The target was a DUF4274 domain-containing protein from Pannonibacter sp. SL95, and the sequence used may represent just one domain of it. Its site was a largely helical surface with adjoining loops, where aromatic and aliphatic side chains lay among charged ones.

Target sequence: MEKTYPGIVEWLADQRPEVWHAIASQWNWDDYIEPLEWIAAQPESYTATVAVIFWVSTYGCDVWLHLGEDLDALNDSDPYVQAMFELIGRNAYNSVYKSGVISFRNADYIHIERAIESAFNEGKIDWKLSPHLIFSEGEPFSDAMLTDKEREEVEFALNGGFPD

Starting binder, a 68-residue helical minibinder: PSEEARRQIEETKRRVEELLERLEEKDPELAERYRRSKEKILEFLEGKPVKILAFLKQIAKLVAEELQ

A model of the two together, with the target as the first chain:
């Protein structure tokens, strides 16, 4: 009988938000994104954590070019990444996440900021870019925020140890 | 990429630069922010002409809105 592990989402659910941040900040986007989707759905997530997910999702550009569009009709976009991007945007706008613990500052992507603003002004989306997704206060994240066990399990997770 | 796609990209690049030059006269710091942001994204889009064209058209729209 093989040793059994919890699914990665089951494991995440038992962890502190600092562990979620460590996973989100180091996740390989060539893998499946269910762990990121789960983290983005948690009100207990730090804003800095979901900001990492939010901005990294823009590197393919599709998510902000198609704001507010019918995701089922998109041919060249990943609808799950798009939905996650818009979920984070809406949740941050509505102050869902926890702020003031881990710091975040994004690089200056003015055209993405304006594209979101333009989409809101055109009625395509019902949320604005939260300033906290650009800059949020807190302590810079470091491995010292994790216990030794947490660091070991994060490394295990990032190497595909927990099943999906 | 098709010859037509290449022509459209070059034409749209020229329009974007013309609009950015006008924005620079009004707000040079904002124009520089757009230029840096454009360069970052174009680097990610290298080799994807359809997405490059869509992006450049979006930039032109956004900079034109700044000028209004």
């Amino acid at each position: 009988m093989e040793k059994t592990y919890p699914g990665i989402v089951e494991w995440l659910a038992d962890q502190r938000p600092e562990v979620w941040h460590a996973i989100a900040s180091q996740w390989n986007w060539d893998d499946y994104i269910e762990p990121l989707e789960w983290i983005a759905a948690q009100p207990e997530s730090y804003t800095a954590t979901v900001a990492v997910i939010f901005w990294v999702s823009t590197y393919g550009c599709d998510v902000w070019l198609h704001l507010g569009e019918d995701l089922d009709a998109l041919n060249d976009s990943d609808p799950y990444v798009q939905a996650m991007f818009e979920l984070i945007g809406r949740n941050a706008y509505n102050s869902v996440y926890k702020s003031g613990v881990i710091s975040f500052r994004n690089a200056d992507y003015i055209h993405i900021e304006r594209a979101i603003e333009s989409a809101f002004n055109e009625g395509k989306i019902d949320w604005k870019l939260s300033p906290h997704l650009i800059f949020s206060e807190g302590e810079p994240f470091s491995d010292a925020m994790l216990t030794d066990k947490e660091r070991e399990e994060v490394e295990f997770a990032l190497n595909g140890g927990f099943p999906d | 990429p098709s010859e037509e796609a290449r022509r459209q990209i070059e034409e749209t690049k020229r329009r974007v630069e013309e609009l950015l030059e006008r924005l620079e006269e009004k707000d040079p710091e904002l124009a520089e922010r757009y230029r840096r942001s454009k360069e970052k994204i174009l680097e990610f889009l290298e080799g994807k002409p359809v997405k490059i064209l869509a992006f450049l058209k979006q930039i032109a729209k956004l900079v034109a809105e700044e000028l209004q």

The binder's second helix initially lay along target residues Asp108 to His111 and reached Tyr59, while its third helix met target Trp64, Leu65, His111, Arg114 and Ala115. All structures and binding effects here were computed, and none was tested by experiment. A script made each set of swaps on the working design, meaning the best one so far, which at first was the starting binder.

## Design 1

Lys51→His, Ile59→Gln and Glu65→Trp altered the binder's third helix. Lys51 had grazed target Gly60, Cys61, Asp62 and Asp76, Ile59 had rested on target His111, and Glu65 had sat near the like-charged target Glu122.

For these swaps, the model expected binding to fall. It found no reliable pose, so the new contacts were unknown. Giving up a positive charge near two aspartates may have contributed. The starting binder remained the working design.

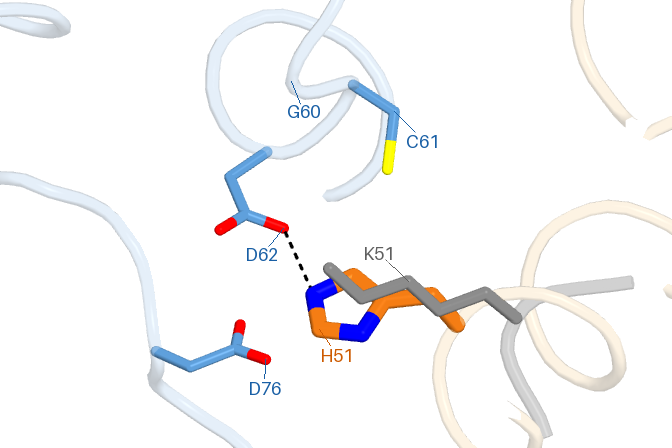
Lys51→His near target Gly60, Cys61, Asp62 and Asp76, with the old side chain gray, the new one orange and target residues blue. The close-ups each come from a single predicted structure, whose polar contacts are dashed; the description keeps to bonds found in a majority of the models.

## Design 2

Phe44→Arg and Ile59→Ala replaced two hydrophobic binder residues, which had touched target Tyr59 and His111 respectively.

The double mutant was predicted to bind much less avidly than the working design and was dropped. Its placement was uncertain, and the contacts could not explain the loss or assign it to either swap.

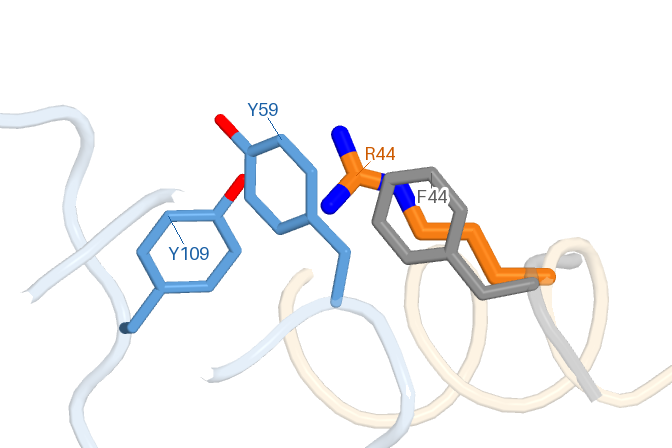
Phe44→Arg with target Tyr59 and Tyr109, the variant laid onto the earlier design's pose.

## Design 3

This design combined Ser37→Glu, Phe44→Arg and Leu62→Ala. Ser37 had touched target Tyr109 and hydrogen-bonded to His111, Phe44 had met target Tyr59, and Leu62 had nestled against target His111, Arg114 and Ala115.

The predicted effect on affinity was detrimental, and the swaps were discarded. No dependable pose emerged. Glutamate may have been too long for the serine's hydrogen bond, and alanine too short to fill the leucine's place.

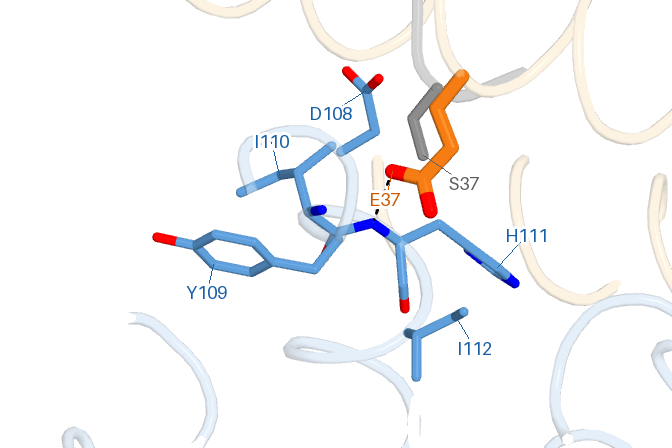
Ser37→Glu beside target residues Asp108 to Ile112.

## Design 4

Phe44→Tyr added a hydroxyl to the binder ring that lay against target Tyr59. Glu66→Asp shortened the side chain that formed a salt bridge with target Arg114.

Together they disfavored binding in the model and were not kept. The complex could not be placed with confidence. Although both swaps were conservative, aspartate may have lacked the reach to hold the arginine.

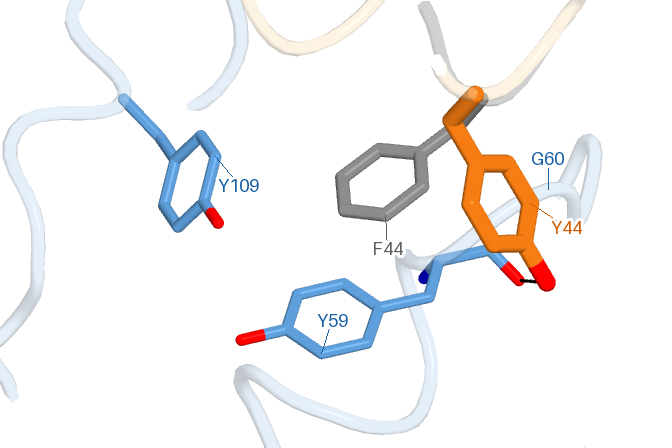
Phe44→Tyr near target Tyr59, Gly60 and Tyr109.

## Design 5

Ile41→Lys, Phe55→Tyr and Leu62→Met changed three binder residues surrounding target His111. Ile41 had also touched target Tyr109, Phe55 target Trp64, and Leu62 target Arg114 and Ala115.

In this model, the swaps appeared to leave the binder far worse at binding, with no trustworthy pose, and they were set aside. A charge and a hydroxyl in this hydrophobic cluster would plausibly have been costly to shield from water.

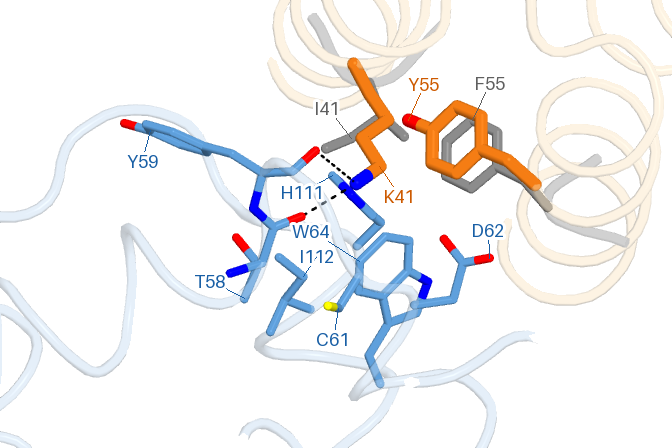
Ile41→Lys and Phe55→Tyr among target Tyr59, Cys61, Trp64 and His111.

## Design 6

The swaps were Arg6→Lys, Leu30→Val and Gln58→Leu. Arg6 had made no lasting contact with the target, Leu30 had leaned on target Ile110, and Gln58 on target Leu65.

Predicted affinity increased greatly, and this became the working design. Leu58 packed against target Trp64, Val30 only brushed target Ile110, and Lys6 stayed clear of the interface. Elsewhere, binder Ile41 gained target Cys61, Glu65 hydrogen-bonded to target Ser118, and Lys61 approached the like-charged target Lys124. Binder Tyr34, Ser37 and Phe44 lost their packing with target His111, Tyr109 and Tyr59 respectively. Trading a polar amide for leucine beside a tryptophan was the likeliest benefit, though it was not tested alone.

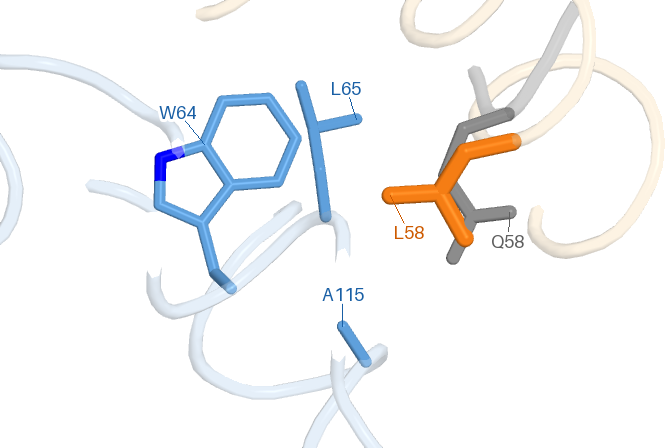
Gln58→Leu with target Trp64, Leu65 and Ala115.

## Design 7

Lys40→Ile and Phe44→Arg sat a turn apart on the binder's second helix. Lys40 had lain against target Tyr109, while Phe44 by now only skimmed target Tyr59.

For this pair, the model expected binding to rise, and both swaps joined the working design. Arg44 packed against target Tyr59, whereas Ile40 had no consistent partner. Arginine's flat, charged tip can suit an aromatic face. However, the same swap had appeared in designs 2 and 3, so its value may have depended on the accompanying changes.

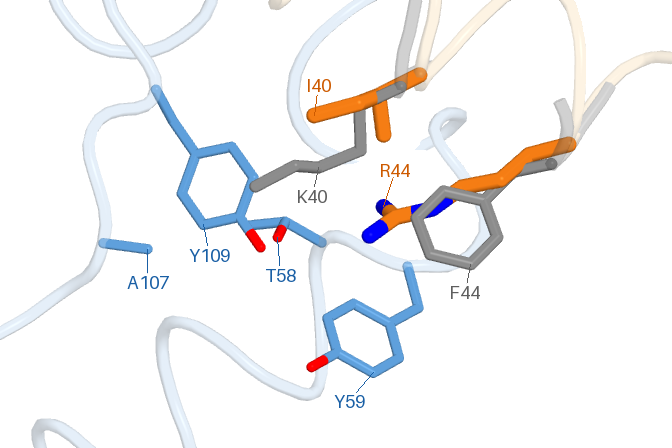
Phe44→Arg and Lys40→Ile near target Thr58, Tyr59, Ala107 and Tyr109.

## Design 8

This design carried Ile41→Ala, Lys51→Ser and Glu66→Lys. Ile41 had fitted against target Cys61, Trp64 and His111, while Lys51 and Glu66 had formed salt bridges with target Asp62 and Arg114 respectively.

The mutant was expected to bind far less avidly than the working design, which stayed in place. No convincing pose was found. The swaps probably hollowed out the central packing while removing both bridges and setting a positive charge opposite target Arg114.

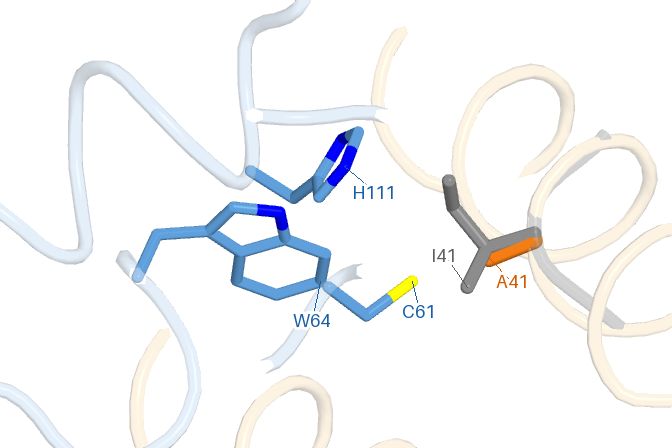
Ile41→Ala with target Cys61, Trp64 and His111, the variant superimposed on the earlier design's pose.

## Design 9

Arg33→Lys and Arg36→Asp came with Phe55→Ile. Both arginines had formed salt bridges with target Asp108, and Arg33 had also bridged to Glu113 and rested on Ile110, close to the like-charged Arg114. Phe55 had contacted target Trp64 and His111.

The computed effect on affinity was strongly detrimental, so nothing was retained. The pose was unresolved. Asp36 may have repelled target Asp108, and lysine may have served two carboxylates less well than arginine's forked tip.

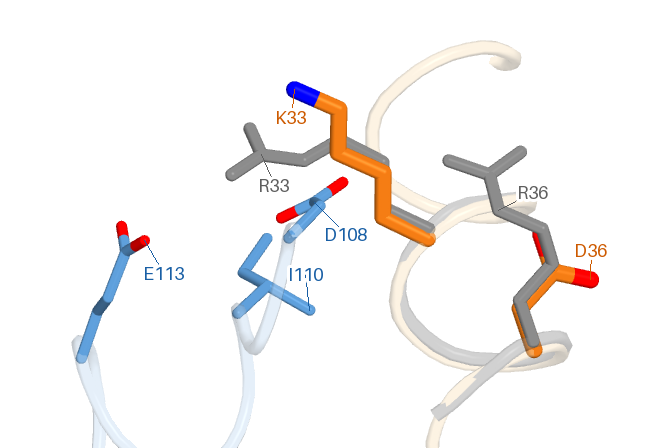
Arg33→Lys and Arg36→Asp with target Asp108, Ile110 and Glu113, the variant laid onto the earlier design's pose.

## Design 10

Ile41→Ser and Leu45→Ala shrank two binder side chains that had touched target Cys61. Ile41 had also met target Trp64 and His111.

These swaps heavily disfavored predicted binding and were abandoned. Ser41 hydrogen-bonded to target His111, and Ala45 made no lasting contact. Binder Tyr34 gained packing with target His111, Lys51 with target Asp62, and Lys61 hydrogen-bonded to target Ser118. The additions apparently could not replace the hydrophobic cover over target Cys61 and Trp64.

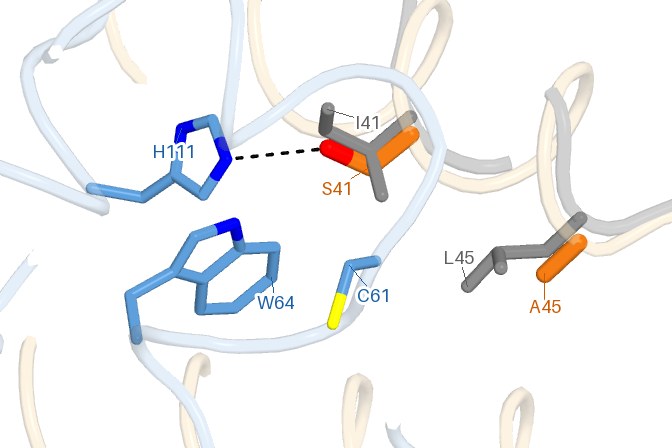
Ile41→Ser and Leu45→Ala facing target Cys61, Trp64 and His111.

## Design 11

Tyr34→Ile, Ile41→Arg and Lys51→Asn were made together. Tyr34 had lain on target Ile110, Ile41 against target Cys61, Trp64 and His111, and Lys51 had paired with target Asp62.

The binder appeared much worse at binding in the model, and the working design stood. There was no credible pose to inspect. Like lysine, alanine and serine before it, arginine may have been a poor substitute for the hydrophobic bulk of Ile41, though other swaps always came along.

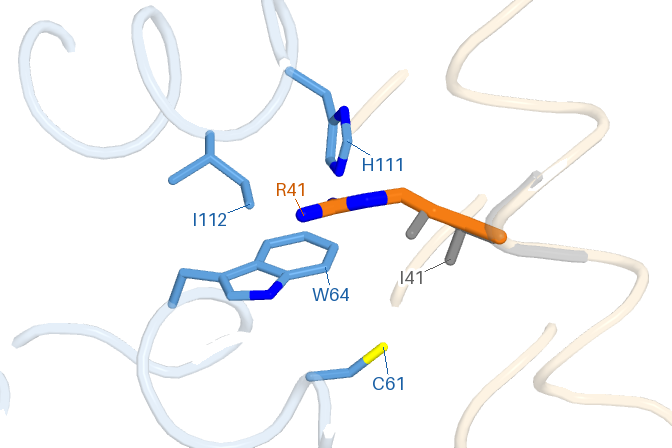
Ile41→Arg among target Cys61, Trp64, His111 and Ile112, the variant superimposed on the earlier design's pose.

## Design 12

Leu58→Tyr and Glu66→Ile changed the binder's third helix. Leu58 now sat against target Trp64, Leu65 and Ala115, and Glu66 held its salt bridge to target Arg114.

Computed affinity decreased sharply relative to the working design, and the pair was dropped. The model could not settle on a pose. Tyrosine may have overfilled the leucine's space, and isoleucine offered the arginine no countercharge.

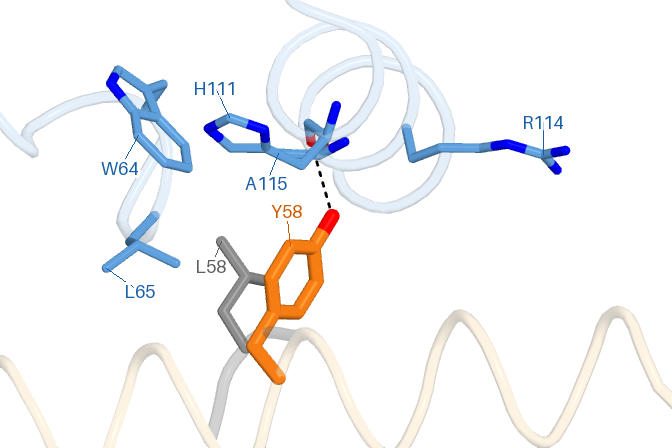
Leu58→Tyr with target Trp64, Leu65, His111, Arg114 and Ala115.

## Design 13

Tyr34→Phe, Leu45→Ala and Ala54→Gly each trimmed a binder side chain. The original residues had touched target Ile110, Cys61 and Leu65 respectively.

For this trio, the model expected binding to fall steeply, and none was kept. The binding position was uncertain. Packing was probably lost at target Cys61 and Leu65, and the flexible glycine may also have loosened the binder's third helix.

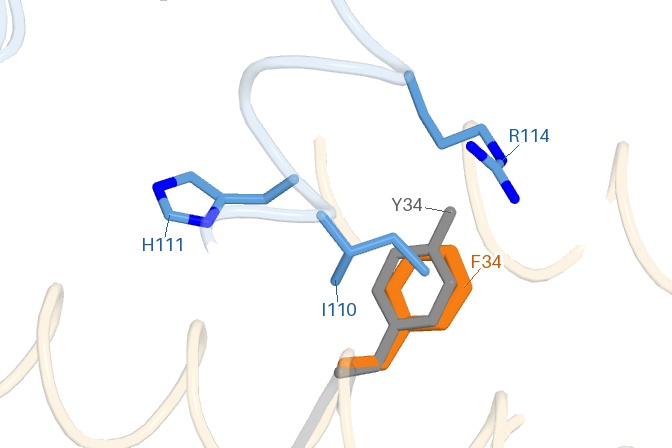
Tyr34→Phe near target Ile110, His111 and Arg114, the variant laid onto the earlier design's pose.

## Design 14

The swaps were Arg33→Tyr, Tyr34→Phe and Glu66→Leu. Arg33 had bridged to target Asp108 and Glu113 and, like Tyr34, had touched target Ile110. Glu66 had paired with target Arg114.

The mutant was predicted to bind much less avidly and did not replace the working design. It had no well-defined pose. Neither Tyr33 nor Leu66 could form a salt bridge, which plausibly mattered more than the hydroxyl removed at position 34.

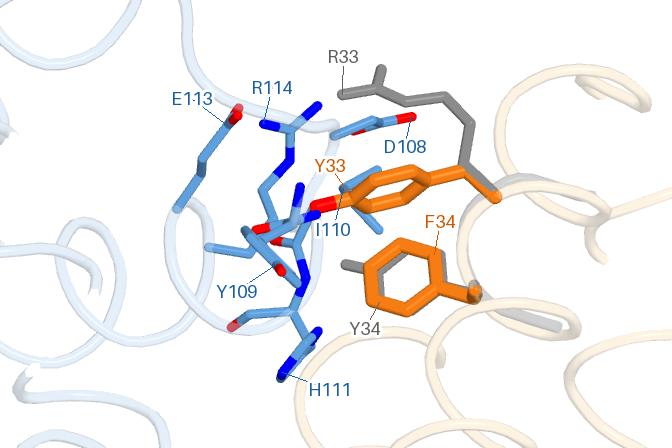
Arg33→Tyr and Tyr34→Phe beside target Asp108, Ile110, Glu113 and Arg114, the variant superimposed on the earlier design's pose.

## Design 15

This design joined Arg33→His, Ile59→Val and Leu62→Ile. Arg33 had paired with target Asp108 and Glu113, Ile59 now only grazed target His111, and Leu62 had covered target His111, Arg114 and Ala115.

The expected effect on affinity was severely detrimental, and the swaps were rejected. No firm pose resulted. Histidine, shorter and usually uncharged, probably could not serve both acids, and isoleucine's branching may have fitted less well than leucine's.

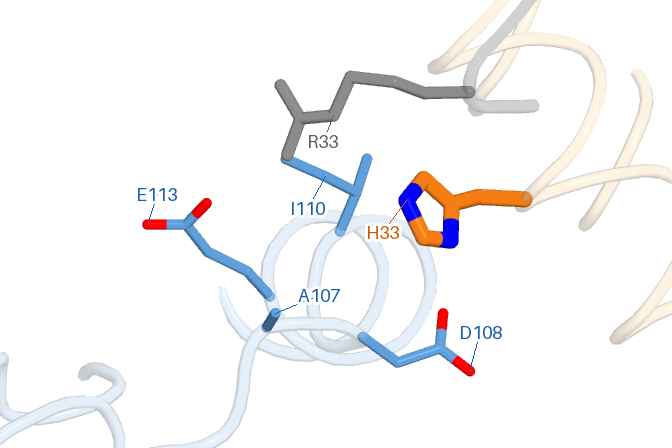
Arg33→His near target Ala107, Asp108, Ile110 and Glu113.

## Design 16

Arg33→Ile, Lys51→Tyr and Phe55→Ile spanned both contacting helices of the binder. Arg33 had bridged to target Asp108 and Glu113, Lys51 to target Asp62, and Phe55 had rested against target Trp64 and His111.

The combination strongly disfavored modeled binding and was discarded, with its pose left in doubt. Losing positive charge at two acidic patches, along with a central aromatic ring, could have accounted for this.

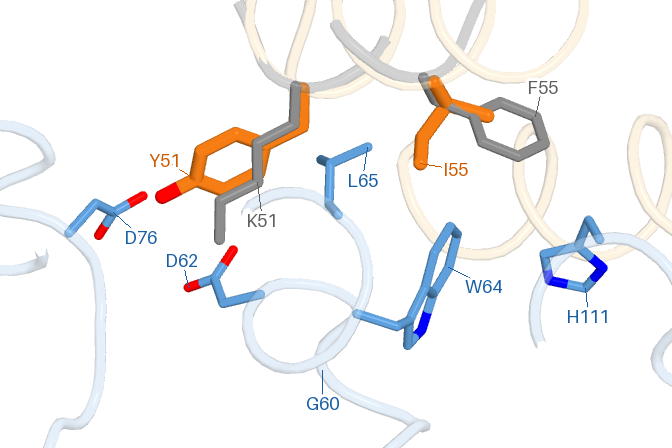
Lys51→Tyr and Phe55→Ile with target Asp62, Trp64, Leu65, Asp76 and His111, the variant laid onto the earlier design's pose.

## Design 17

Arg14→Glu and Leu58→Glu added two acids to the binder. Arg14, on the first helix, had no regular target contact, while Leu58 had packed against target Trp64, Leu65 and Ala115.

In this model, the binder appeared far worse at binding, and the working design was unchanged. Glu14 stayed away from the target, and Glu58 kept only target Leu65. Binder Tyr34 gained target His111, and target Tyr109 picked up packing from Ile40 and a hydrogen bond from Arg44. A charge on the hydrophobic patch probably outweighed these gains, consistent with the weaker prediction when glutamine occupied position 58.

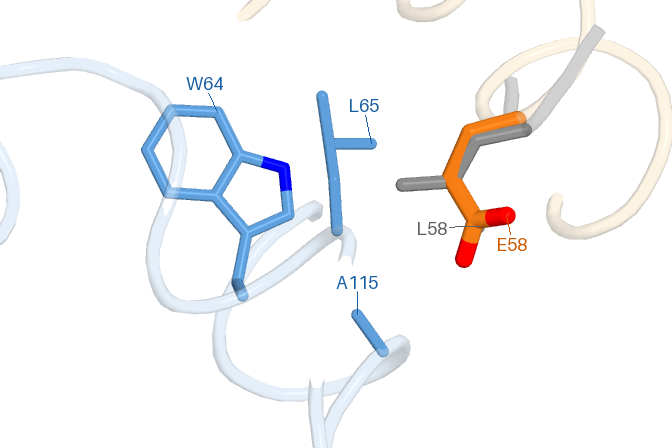
Leu58→Glu with target Trp64, Leu65 and Ala115.

## Design 18

The swaps were Ala5→Ile, Lys38→Glu and Ile59→Ala. Neither Ala5 nor Lys38 had touched the target consistently, and Ile59 had only brushed target His111.

Predicted affinity increased, and this became the working design. Ile5 remained off the interface, while Glu38 and Ala59 each lightly touched target His111. Binder Tyr34 gained packing with target His111, and Ile40 with target Tyr109. The contacts did not clearly explain the improvement, since both gains had also occurred in design 17. Ile59→Ala had been part of design 2 as well, so alanine there was no general advantage.

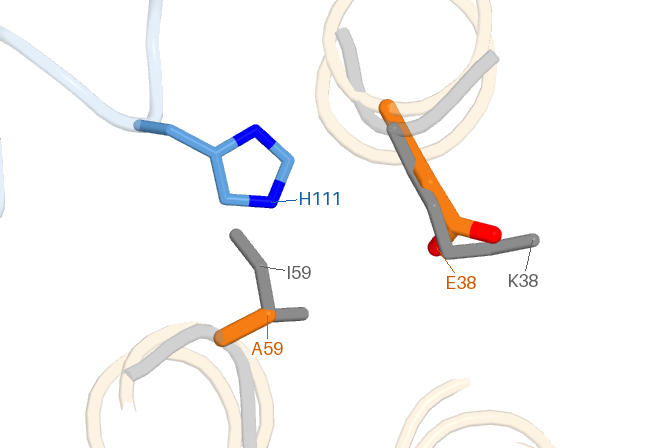
Ile59→Ala and Lys38→Glu beside target His111.

## The resulting binder

Design 18 was the best overall, with a confidently modeled interface and far better predicted binding than the starting binder. It carried Arg6→Lys, Leu30→Val and Gln58→Leu from design 6, Lys40→Ile and Phe44→Arg from design 7, and its own Ala5→Ile, Lys38→Glu and Ile59→Ala.

Final sequence: PSEEIKRQIEETKRRVEELLERLEEKDPEVAERYRRSEEIILERLEGKPVKILAFLKLAAKLVAEELQ

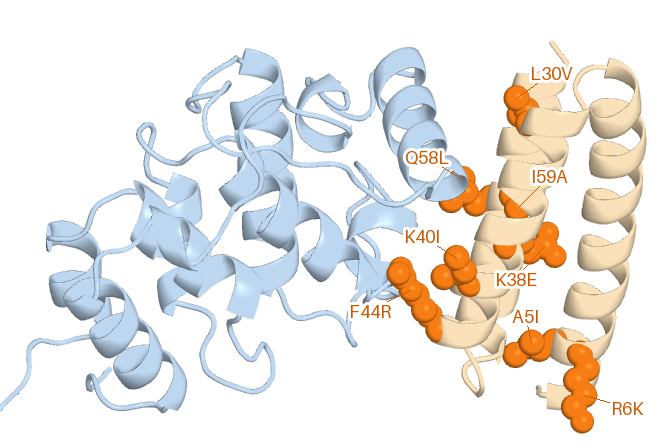
The whole final complex, with the target pale blue, the binder pale orange and side chains that differ from the start as orange spheres.

## What the predictions favored

Because swaps always came in groups, the preferences at single positions were inferences. The predictions favored a hydrophobic center, with binder Ile41, Leu45, Phe55, Leu58 and Leu62 together covering target Cys61, Trp64, Leu65, His111 and Ala115. Leucine at 58 fared better than the designs with glutamine, glutamate or tyrosine there. Beside this center, binder Tyr34 covered target Ile110 and His111, and the small Ser37 hydrogen-bonded to target His111.

Around the rim, the predictions favored long, complementary charges: binder Arg33 for target Asp108 and Glu113, Arg36 for target Asp108, Lys51 for target Asp62, and Glu66 for target Arg114. In the final model, binder Lys61 also paired with target Glu122, and Glu65 hydrogen-bonded to target Ser118. Binder Arg44 met target Tyr59 and Tyr109, and Ile40 rested on the latter, although Arg44 and Ala59 each appeared in both stronger and weaker predicted binders.

The changes the predictions argued against were putting charged or polar groups in the center, shrinking its large side chains, and shortening, neutralizing or reversing the charges at binder positions 33, 36, 51 and 66. Extra hydrogen bonds did not appear to repay lost hydrophobic packing.